# Shaping a nanobody against a GntR family regulator

How does a binder cover a greasy patch that has charged groups along its edge? Nonpolar side chains gain from being buried together, but a buried carboxylate needs a partner to replace the water it loses. That is the problem at this site on a GntR family transcriptional regulator from Lachnospiraceae, where leucines, valines and a tyrosine lie among glutamates and a histidine.

Target sequence: MAVINYRDARPIYEQIADHYKQLILSGVMQEDEQMPSVRALAVELATNPNTIQKAYAELTREGFMYTVKGKGNFVAGNPNLMDRKKDELKNRLSEIRKEGAQLGIDMDALWAQTREDN

Starting nanobody: QVQLQESGGGLVQAGGSLRLSCAASGRDLFILSMGWFRQAPGTEREFVAAINTISGSTYYADSVKGRFTISIDKAKNTVYLQMNSLKPEDTAVYYCAASYGLRVEKRAHYWGQGTQVTVSS

The two are predicted to dock like this:
Amino acid sequence: MAVINYRDARPIYEQIADHYKQLILSGVMQEDEQMPSVRALAVELATNPNTIQKAYAELTREGFMYTVKGKGNFVAGNPNLMDRKKDELKNRLSEIRKEGAQLGIDMDALWAQTREDN
Amino acid sequence: QVQLQESGGGLVQAGGSLRLSCAASGRDLFILSMGWFRQAPGTEREFVAAINTISGSTYYADSVKGRFTISIDKAKNTVYLQMNSLKPEDTAVYYCAASYGLRVEKRAHYWGQGTQVTVSS
Repeated sequence: MAVINYRDARPIYEQIADHYKQLILSGVMQEDEQMPSVRALAVELATNPNTIQKAYAELTREGFMYTVKGKGNFVAGNPNLMDRKKDELKNRLSEIRKEGAQLGIDMDALWAQTREDN
Repeated sequence: QVQLQESGGGLVQAGGSLRLSCAASGRDLFILSMGWFRQAPGTEREFVAAINTISGSTYYADSVKGRFTISIDKAKNTVYLQMNSLKPEDTAVYYCAASYGLRVEKRAHYWGQGTQVTVSS
């Protein structure tokens, strides 16, 4: 039962943060739901508490989480989060299209090949 | 997403035993707790037992302490509920649940479809 993919090139804290972002964006974890404490999560994932603190700091900075002193960390409200995720994806697609255009690749044709329901 | 499938329910005489299984498929490895709830007709769903998926810490409702044992087989992604010394009041549909929090009894994110346990007197 692997919790963290050590073969992934991303830092461990980023993998943890990305996982919670996906749970929040998909609606599985809902606004005002309490996150596990840093210490409890570090024990359960067998990782350094500083790694969890770094992941939670990234979640907070990006608007996925908020802190209430003395009570813990909680999932933040979602309307801006989806828009920000869409903007992030648009930027990645733009860079991919720019790279392909520089190589002379028909990017519309390439996109058609990636359709998952074909 | 995580899908939970219970099995092992059935009819048993009072004083008998059953072992319920809950297999998790499509499992998200950040599931930190799993557990069992039950619901008899005309009642609210009530907590039975929980286990933390990594630490193995266990929790039980008072009504089942000493009779029921929850365990996990991490290799099979399966949680078990060993139910001993069964009583007619244990008759219910038993549901498996999973949570991204440490306490599935406080917040469950996924539920199984349930398995019937009937204890005859």

All structures and binding outcomes here come from computation, and none has been measured. Residues are numbered sequentially along each chain, not by an antibody scheme. Each mutant is built on the running best and compared with it, and its edits are carried forward only if it is predicted to do better.

## His19, Glu44 and the nonpolar patch

Is Asp28Asn, in the binder's CDR1, an upgrade over the running best for binding?

Result: No, it is a predicted downgrade. Asp28 hydrogen-bonds to the target's His19. Asparagine keeps the shape and drops the charge, and the mutant cannot be placed reliably on the target. Since an amide can also form hydrogen bonds, the cause is unclear.

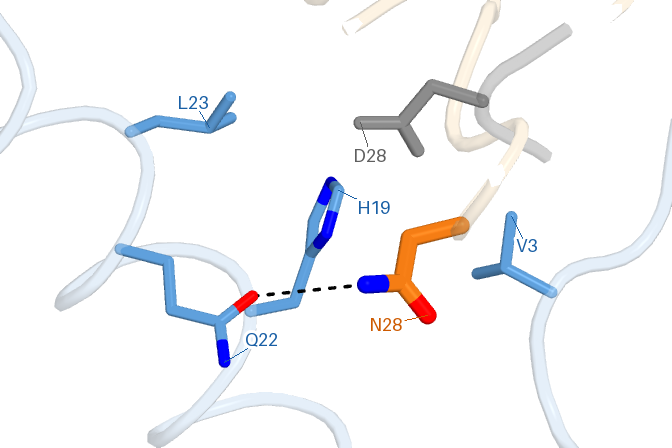
Asp28Asn near the target's Val3, His19, Gln22 and Leu23, with the old side chain gray, the new one orange and target residues blue. Throughout, dashed lines are the polar contacts of just the one model drawn; the description keeps to bonds found in a majority of the models.

Good or bad for binding: Leu102Ile, in CDR3?

Result: Neither, by the prediction. Leu102 rests against the target's Ala40 and Glu44. Isoleucine, which branches closer to the backbone, makes no lasting contact, and the binder's Arg27 also leaves the target's Met1. These contacts appear dispensable.

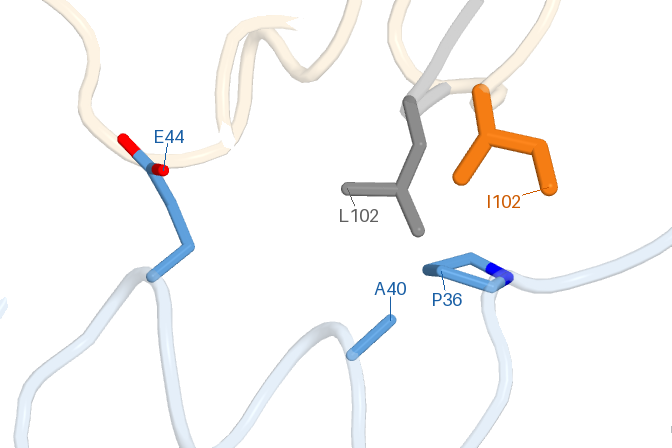
Leu102Ile beside the target's Pro36, Ala40 and Glu44.

Would Phe30Ser, in CDR1, count as an affinity-maturing change?

Result: No, predicted affinity erodes sharply. Phe30 nestles among the target's Val3, Ile16, His19, Tyr20 and Leu45, a mostly nonpolar pocket. With serine, no dependable binding arrangement emerges. A small hydroxyl side chain probably leaves that pocket unfilled.

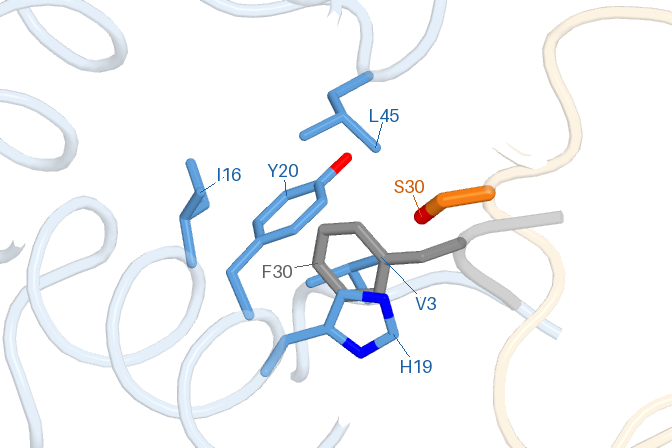
Phe30Ser among the target's Val3, Ile16, His19, Tyr20 and Leu45.

After Asn52Phe, in CDR2, does binding to the target go down?

Result: No, it is predicted to stay about level. Asn52 hydrogen-bonds to the target's Glu44, whereas phenylalanine simply lies against it. The binder's Arg27 and Leu29 lose touch with the target's Met1, and its Tyr100 with Met29. The new packing may offset these losses.

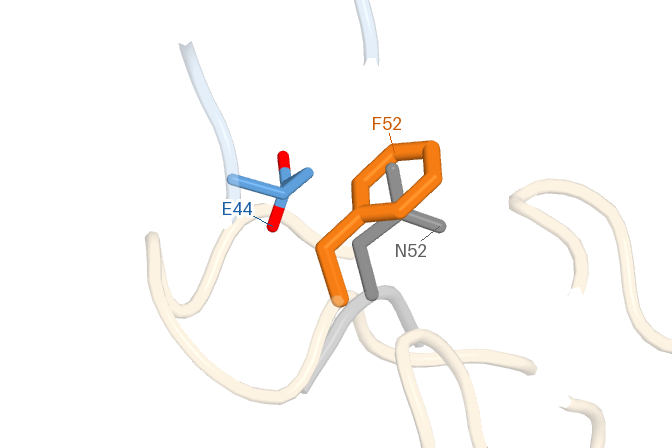
Asn52Phe next to the target's Glu44.

Does Leu102Gly, in CDR3, improve or worsen binding?

Result: It worsens predicted binding greatly. The side chain that meets the target's Ala40 and Glu44 is gone, and the complex becomes uncertain. Isoleucine gives up those contacts at no clear cost, so the likelier explanation is that glycine loosens the loop or removes bulk that supports it.

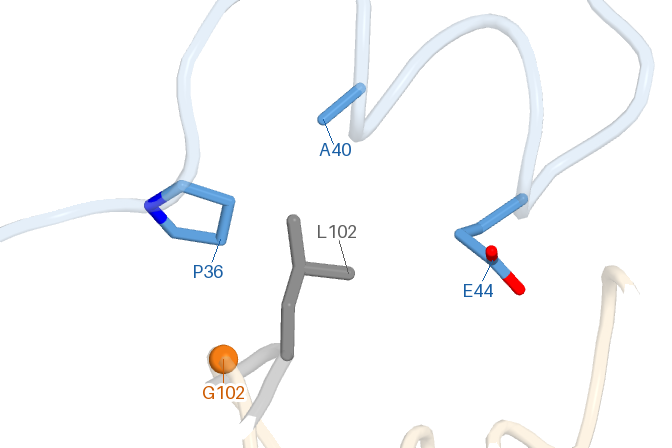
Leu102Gly laid onto the earlier design's pose, with the target's Pro36, Ala40 and Glu44.

Is Leu102Phe, at the same position, an improvement or a regression?

Result: Neither; it is computed to perform on par. The ring keeps leucine's contact with the target's Ala40 and exchanges Glu44 for Pro36. This position seems to need a sizeable nonpolar side chain more than any exact shape.

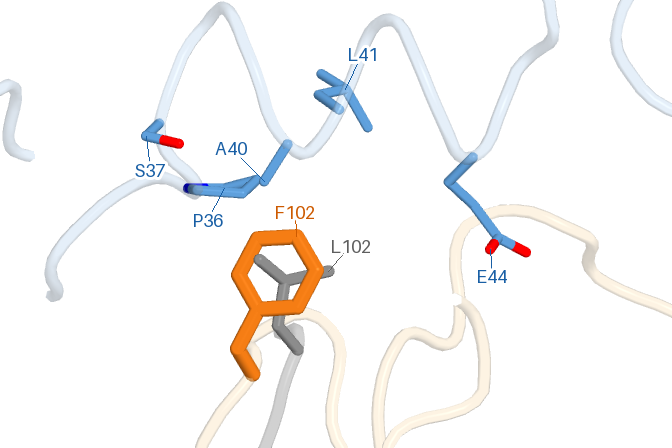
Phenylalanine replacing Leu102, near the target's Pro36, Ser37, Ala40, Leu41 and Glu44.

Is Phe30Asp + Arg107Lys, spanning CDR1 and CDR3, an upgrade?

Result: No, it is a large predicted downgrade, with no trustworthy placement on the target. Aspartate brings a charge to the nonpolar pocket that Phe30 fills. Lysine keeps the positive charge of Arg107, which forms a salt bridge with the target's Glu33, but changes its reach and geometry. Burying a carboxylate is a plausible cause, though the two edits cannot be separated.

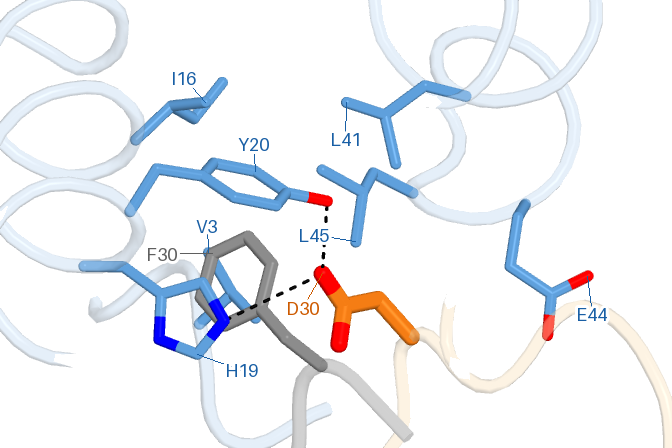
The Phe30Asp edit among the target's Val3, Ile16, His19, Tyr20, Leu41, Glu44 and Leu45.

Is Phe30Gln, in CDR1, good or bad for binding?

Result: Very bad, in the prediction. Glutamine is longer than serine and, unlike aspartate, uncharged, yet again the binder finds no convincing seat. The pocket around the target's Ile16, Tyr20 and Leu45 apparently disfavors polar groups even when they have some reach.

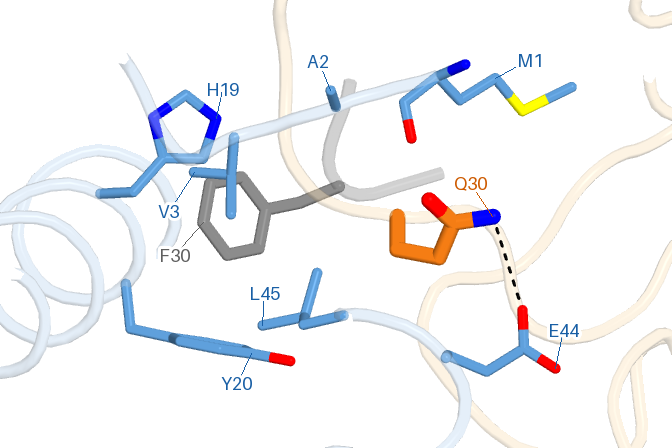
Phe30Gln with the target's Met1, Ala2, Val3, His19, Tyr20, Glu44 and Leu45.

## The flanks at Glu33 and Glu44

Would His109Glu, in CDR3, mature affinity?

Result: No, computed affinity falls steeply. His109 leans on the target's Val28 and Glu33 and hydrogen-bonds to the latter. The mutant has no reliable bound structure, plausibly because glutamate replaces that bond with repulsion between two carboxylates.

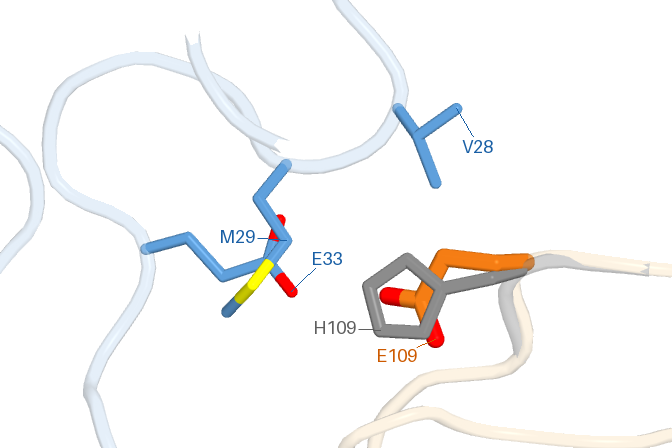
His109Glu laid onto the earlier design's pose, beside the target's Val28, Met29 and Glu33.

Does binding go down after Tyr110Gly, one position along in CDR3?

Result: Yes, it is predicted to go down. Tyr110 only grazes the target's Val28, yet with glycine the binder's placement becomes doubtful. So faint a contact hardly explains this, and the side chain may instead steady the base of the loop.

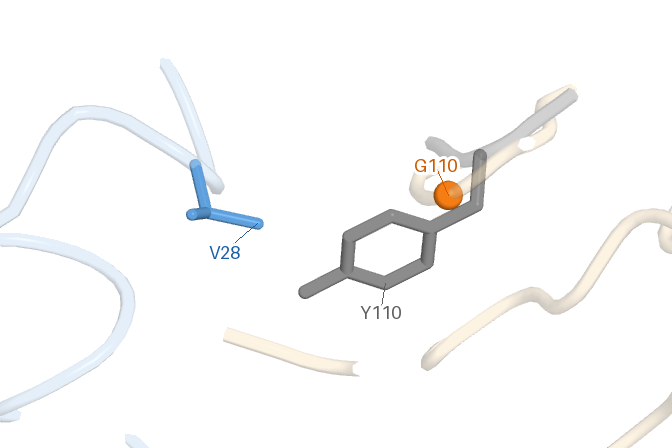
Tyr110Gly near the target's Val28.

Can you tell whether Ile54Gly, in CDR2, improves or worsens binding?

Result: It improves predicted binding greatly and becomes the running best. Ile54 presses its hydrocarbon side chain against the target's Glu44, whereas Gly54 hydrogen-bonds to that glutamate through its backbone. The binder's Asn52 now packs against Glu44 too, while Arg27 and Leu29 leave the target's Met1 and Tyr100 leaves Met29. Removing the side chain probably lets the loop approach and give the carboxylate a polar partner.

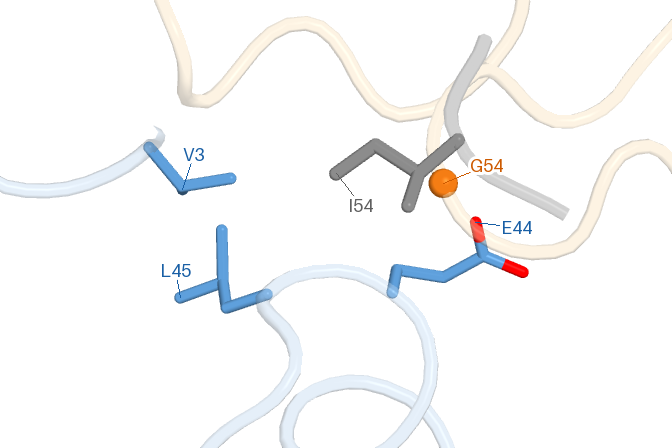
Ile54Gly with the target's Val3, Glu44 and Leu45.

In terms of binding, is His109Leu, in CDR3, an improvement or a regression?

Result: A large predicted regression. Leucine just brushes the target's Val28 and loses histidine's packing and hydrogen bond with Glu33. The binder's Met34, Thr53 and Asn77 pick up the target's Met1, but Leu29 loses Val3 and Leu32 loses Pro36. With both glutamate and leucine faring poorly, position 109 appears to need a hydrogen-bond donor for Glu33.

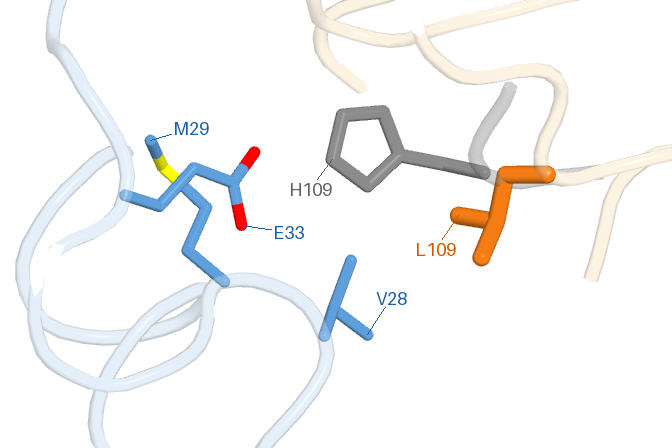
His109Leu beside the target's Val28, Met29 and Glu33.

## CDR1 and CDR3 around His19 and Leu23

Is Asp28His, in CDR1, an upgrade over the running best?

Result: No, it is a predicted sideways move. The hydrogen bond to the target's His19 disappears. The new histidine only skims the target's Met1, which the binder's Thr53 now contacts. Neither that bond nor a negative charge seems essential in this Gly54 design, which leaves the earlier asparagine result unexplained.

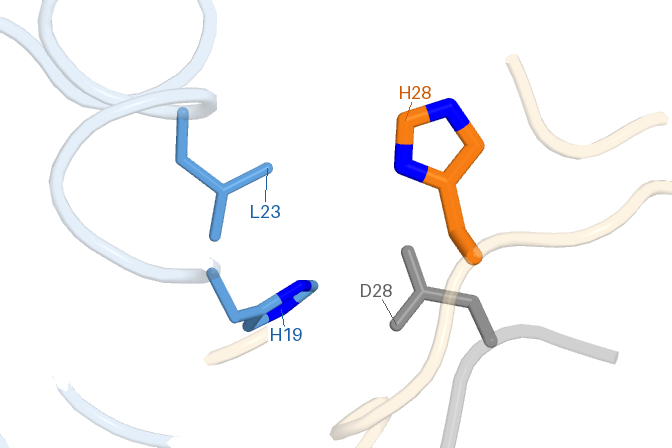
Asp28His near the target's His19 and Leu23.

Good or bad for binding: Tyr100Arg, in CDR3?

Result: Predicted to be very bad. Tyr100 lies across the target's Leu23 and Val28, but arginine keeps only Leu23, and the binder shifts. Its Leu29 gains a backbone-to-backbone hydrogen bond with the target's Ala2, and Met34 and Thr53 meet Met1. Meanwhile Leu29, Phe30 and Leu32 lose the target's Val3, Ile16 and Pro36, respectively. A flexible, charged chain is probably a poor substitute for a ring on this nonpolar surface.

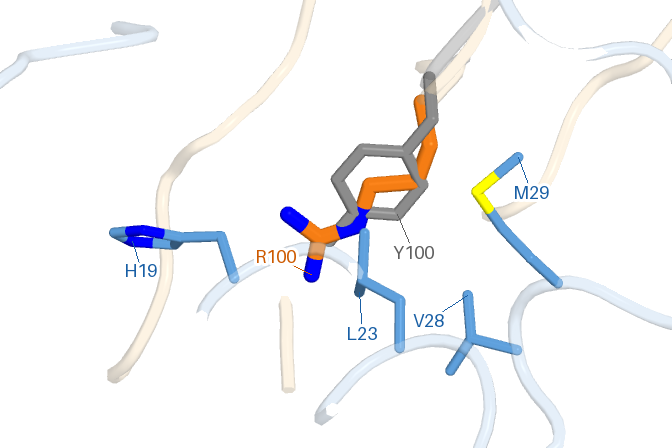
Tyr100Arg with the target's His19, Leu23, Val28 and Met29.

Would Phe30Leu, in CDR1, be considered affinity-maturing?

Result: Yes, it matures predicted affinity and joins Gly54 in the running best. Leucine keeps the ring's contacts with the target's His19, Tyr20 and Leu45, though not Ile16, and the binder's Tyr100 regains the target's Met29. Unlike serine, aspartate and glutamine, leucine preserves the nonpolar filling, and its smaller size may let the neighboring loops settle better.

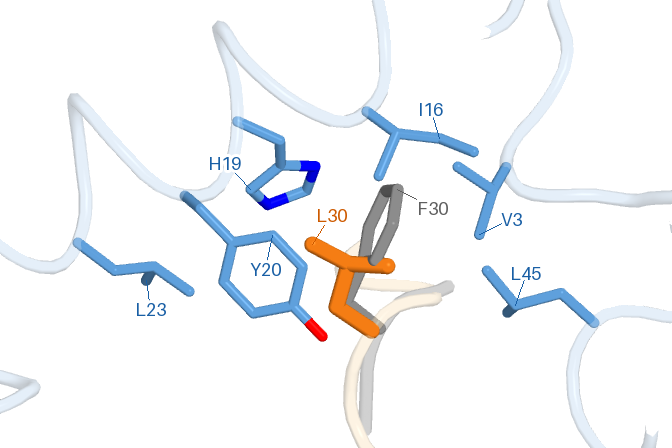
Phe30Leu among the target's Val3, Ile16, His19, Tyr20, Leu23 and Leu45.

After Tyr100Asp + Leu102Gly, both in CDR3, does binding drop?

Result: Yes, it is expected to drop a long way, and no credible complex forms. The pair removes the ring covering the target's Leu23, Val28 and Met29 along with the leucine on Ala40 and Glu44. Leu102Gly alone is very costly in the starting design, so this mutant says little about aspartate itself.

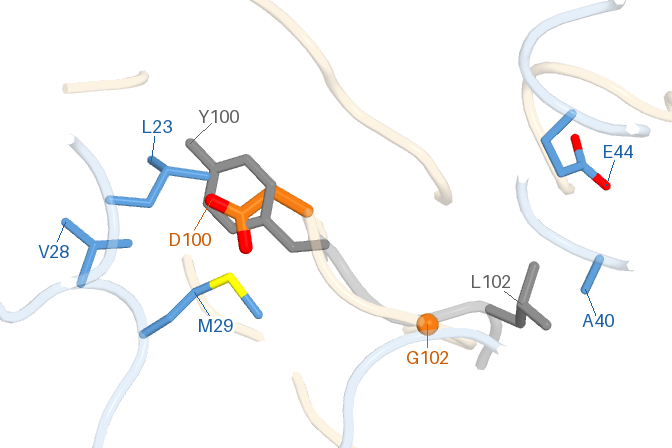
Tyr100Asp + Leu102Gly laid onto the earlier design's pose, with the target's Leu23, Val28, Met29, Ala40 and Glu44.

Does Tyr110Ile, in CDR3, improve or worsen binding?

Result: Neither; the prediction looks neutral. Tyrosine's glancing contacts with the target's Leu23 and Val28 give way to none that persist. The binder's Arg27 gains the target's Val3 and Leu29 gains Ile4, while Leu102 loses Glu44. That isoleucine serves where glycine does not fits a role in supporting the loop.

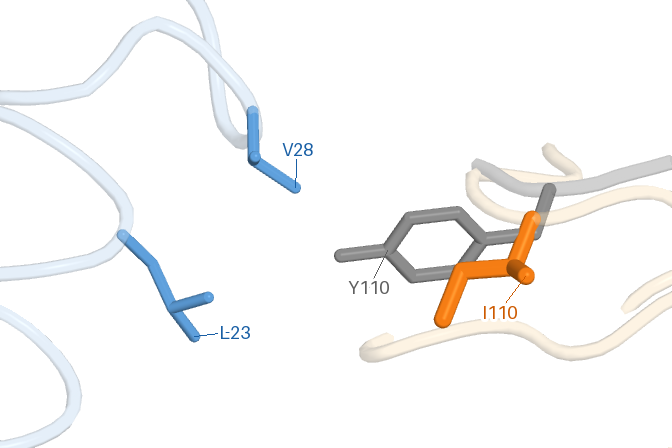
Tyr110Ile near the target's Leu23 and Val28.

Is Leu30Ser, in CDR1, an improvement or a regression?

Result: A severe regression in predicted binding. Leucine's packing on the target's His19, Tyr20 and Leu45 is replaced by faint contact with Ala2, Val3 and His19. The binder's His109 also stops packing against the target's Glu33, suggesting that an empty pocket unsettles other parts of the interface.

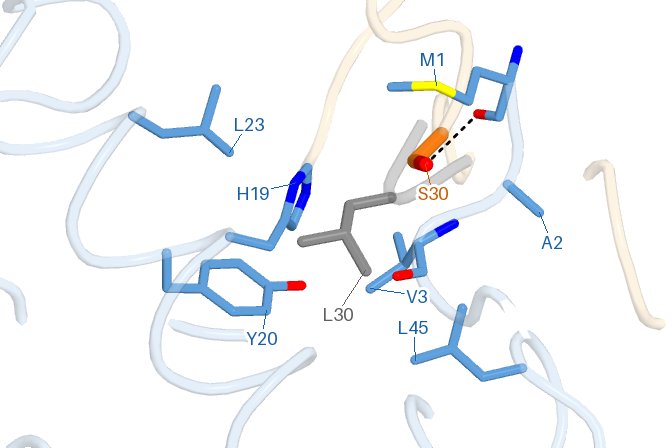
Leu30Ser with the target's Met1, Ala2, Val3, His19, Tyr20, Leu23 and Leu45.

Is Asp28Thr + Leu32Ile, both in CDR1, an upgrade for binding?

Result: Yes, it is a predicted upgrade, and both edits are kept. Thr28 trades aspartate's hydrogen bond with the target's His19 for one to the backbone of Met1, and the binder's Arg27 moves against His19. Ile32 retains leucine's contacts with the target's Pro36 and Leu41 and adds Glu44. Either the new polar anchor or the wider packing could help, but neither edit is tested alone.

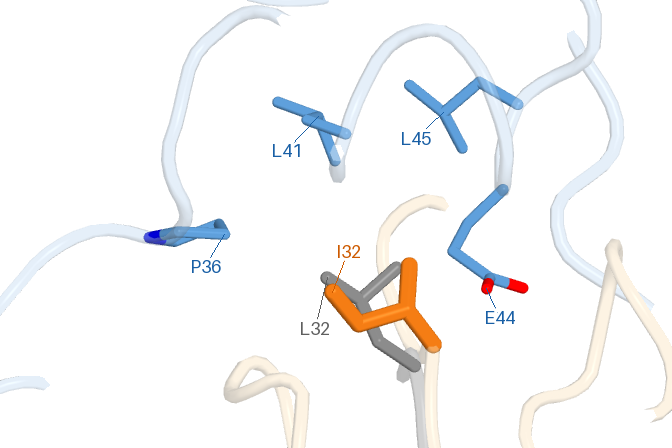
The Leu32Ile edit beside the target's Pro36, Leu41, Glu44 and Leu45.

## The assembled interface

The best design overall carries Asp28Thr + Phe30Leu + Leu32Ile + Ile54Gly. It is predicted to bind far better than the starting nanobody, and its interface is modelled with confidence.

Final sequence: QVQLQESGGGLVQAGGSLRLSCAASGRTLLIISMGWFRQAPGTEREFVAAINTGSGSTYYADSVKGRFTISIDKAKNTVYLQMNSLKPEDTAVYYCAASYGLRVEKRAHYWGQGTQVTVSS

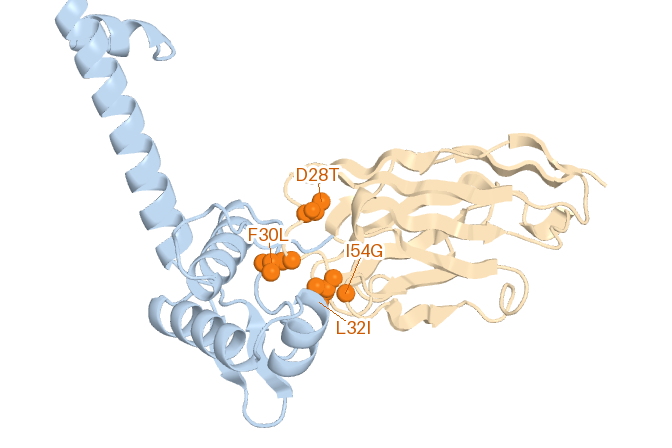
The whole final complex, with the target pale blue, the binder pale orange and the side chains that differ from the start as orange spheres.

## What this target wants

The predictions favor nonpolar side chains on the target's nonpolar surfaces. Binder position 30 fills the pocket formed by the target's Ile16, His19, Tyr20 and Leu45, where leucine does better than phenylalanine. The binder's Tyr100 covers the target's Leu23, Val28 and Met29, and its Ile32 lies on Pro36, Leu41 and Glu44. Binder positions 102 and 110 seem to need bulk but allow different shapes.

At the charged edges, the predictions favor hydrogen-bond donors. Glycine at binder position 54 offers its backbone to the target's Glu44, joined in the final design by Ser55. The target's Glu33 pairs with the binder's His109 and Arg107, although the arginine is never tested alone. Threonine at binder position 28, which bonds to the target's Met1 backbone, is favored in combination with Ile32.

The edits to avoid, as modelled, are polar residues at binder position 30, arginine at 100, glycine at 102 or 110, glutamate or leucine at 109, and asparagine at 28.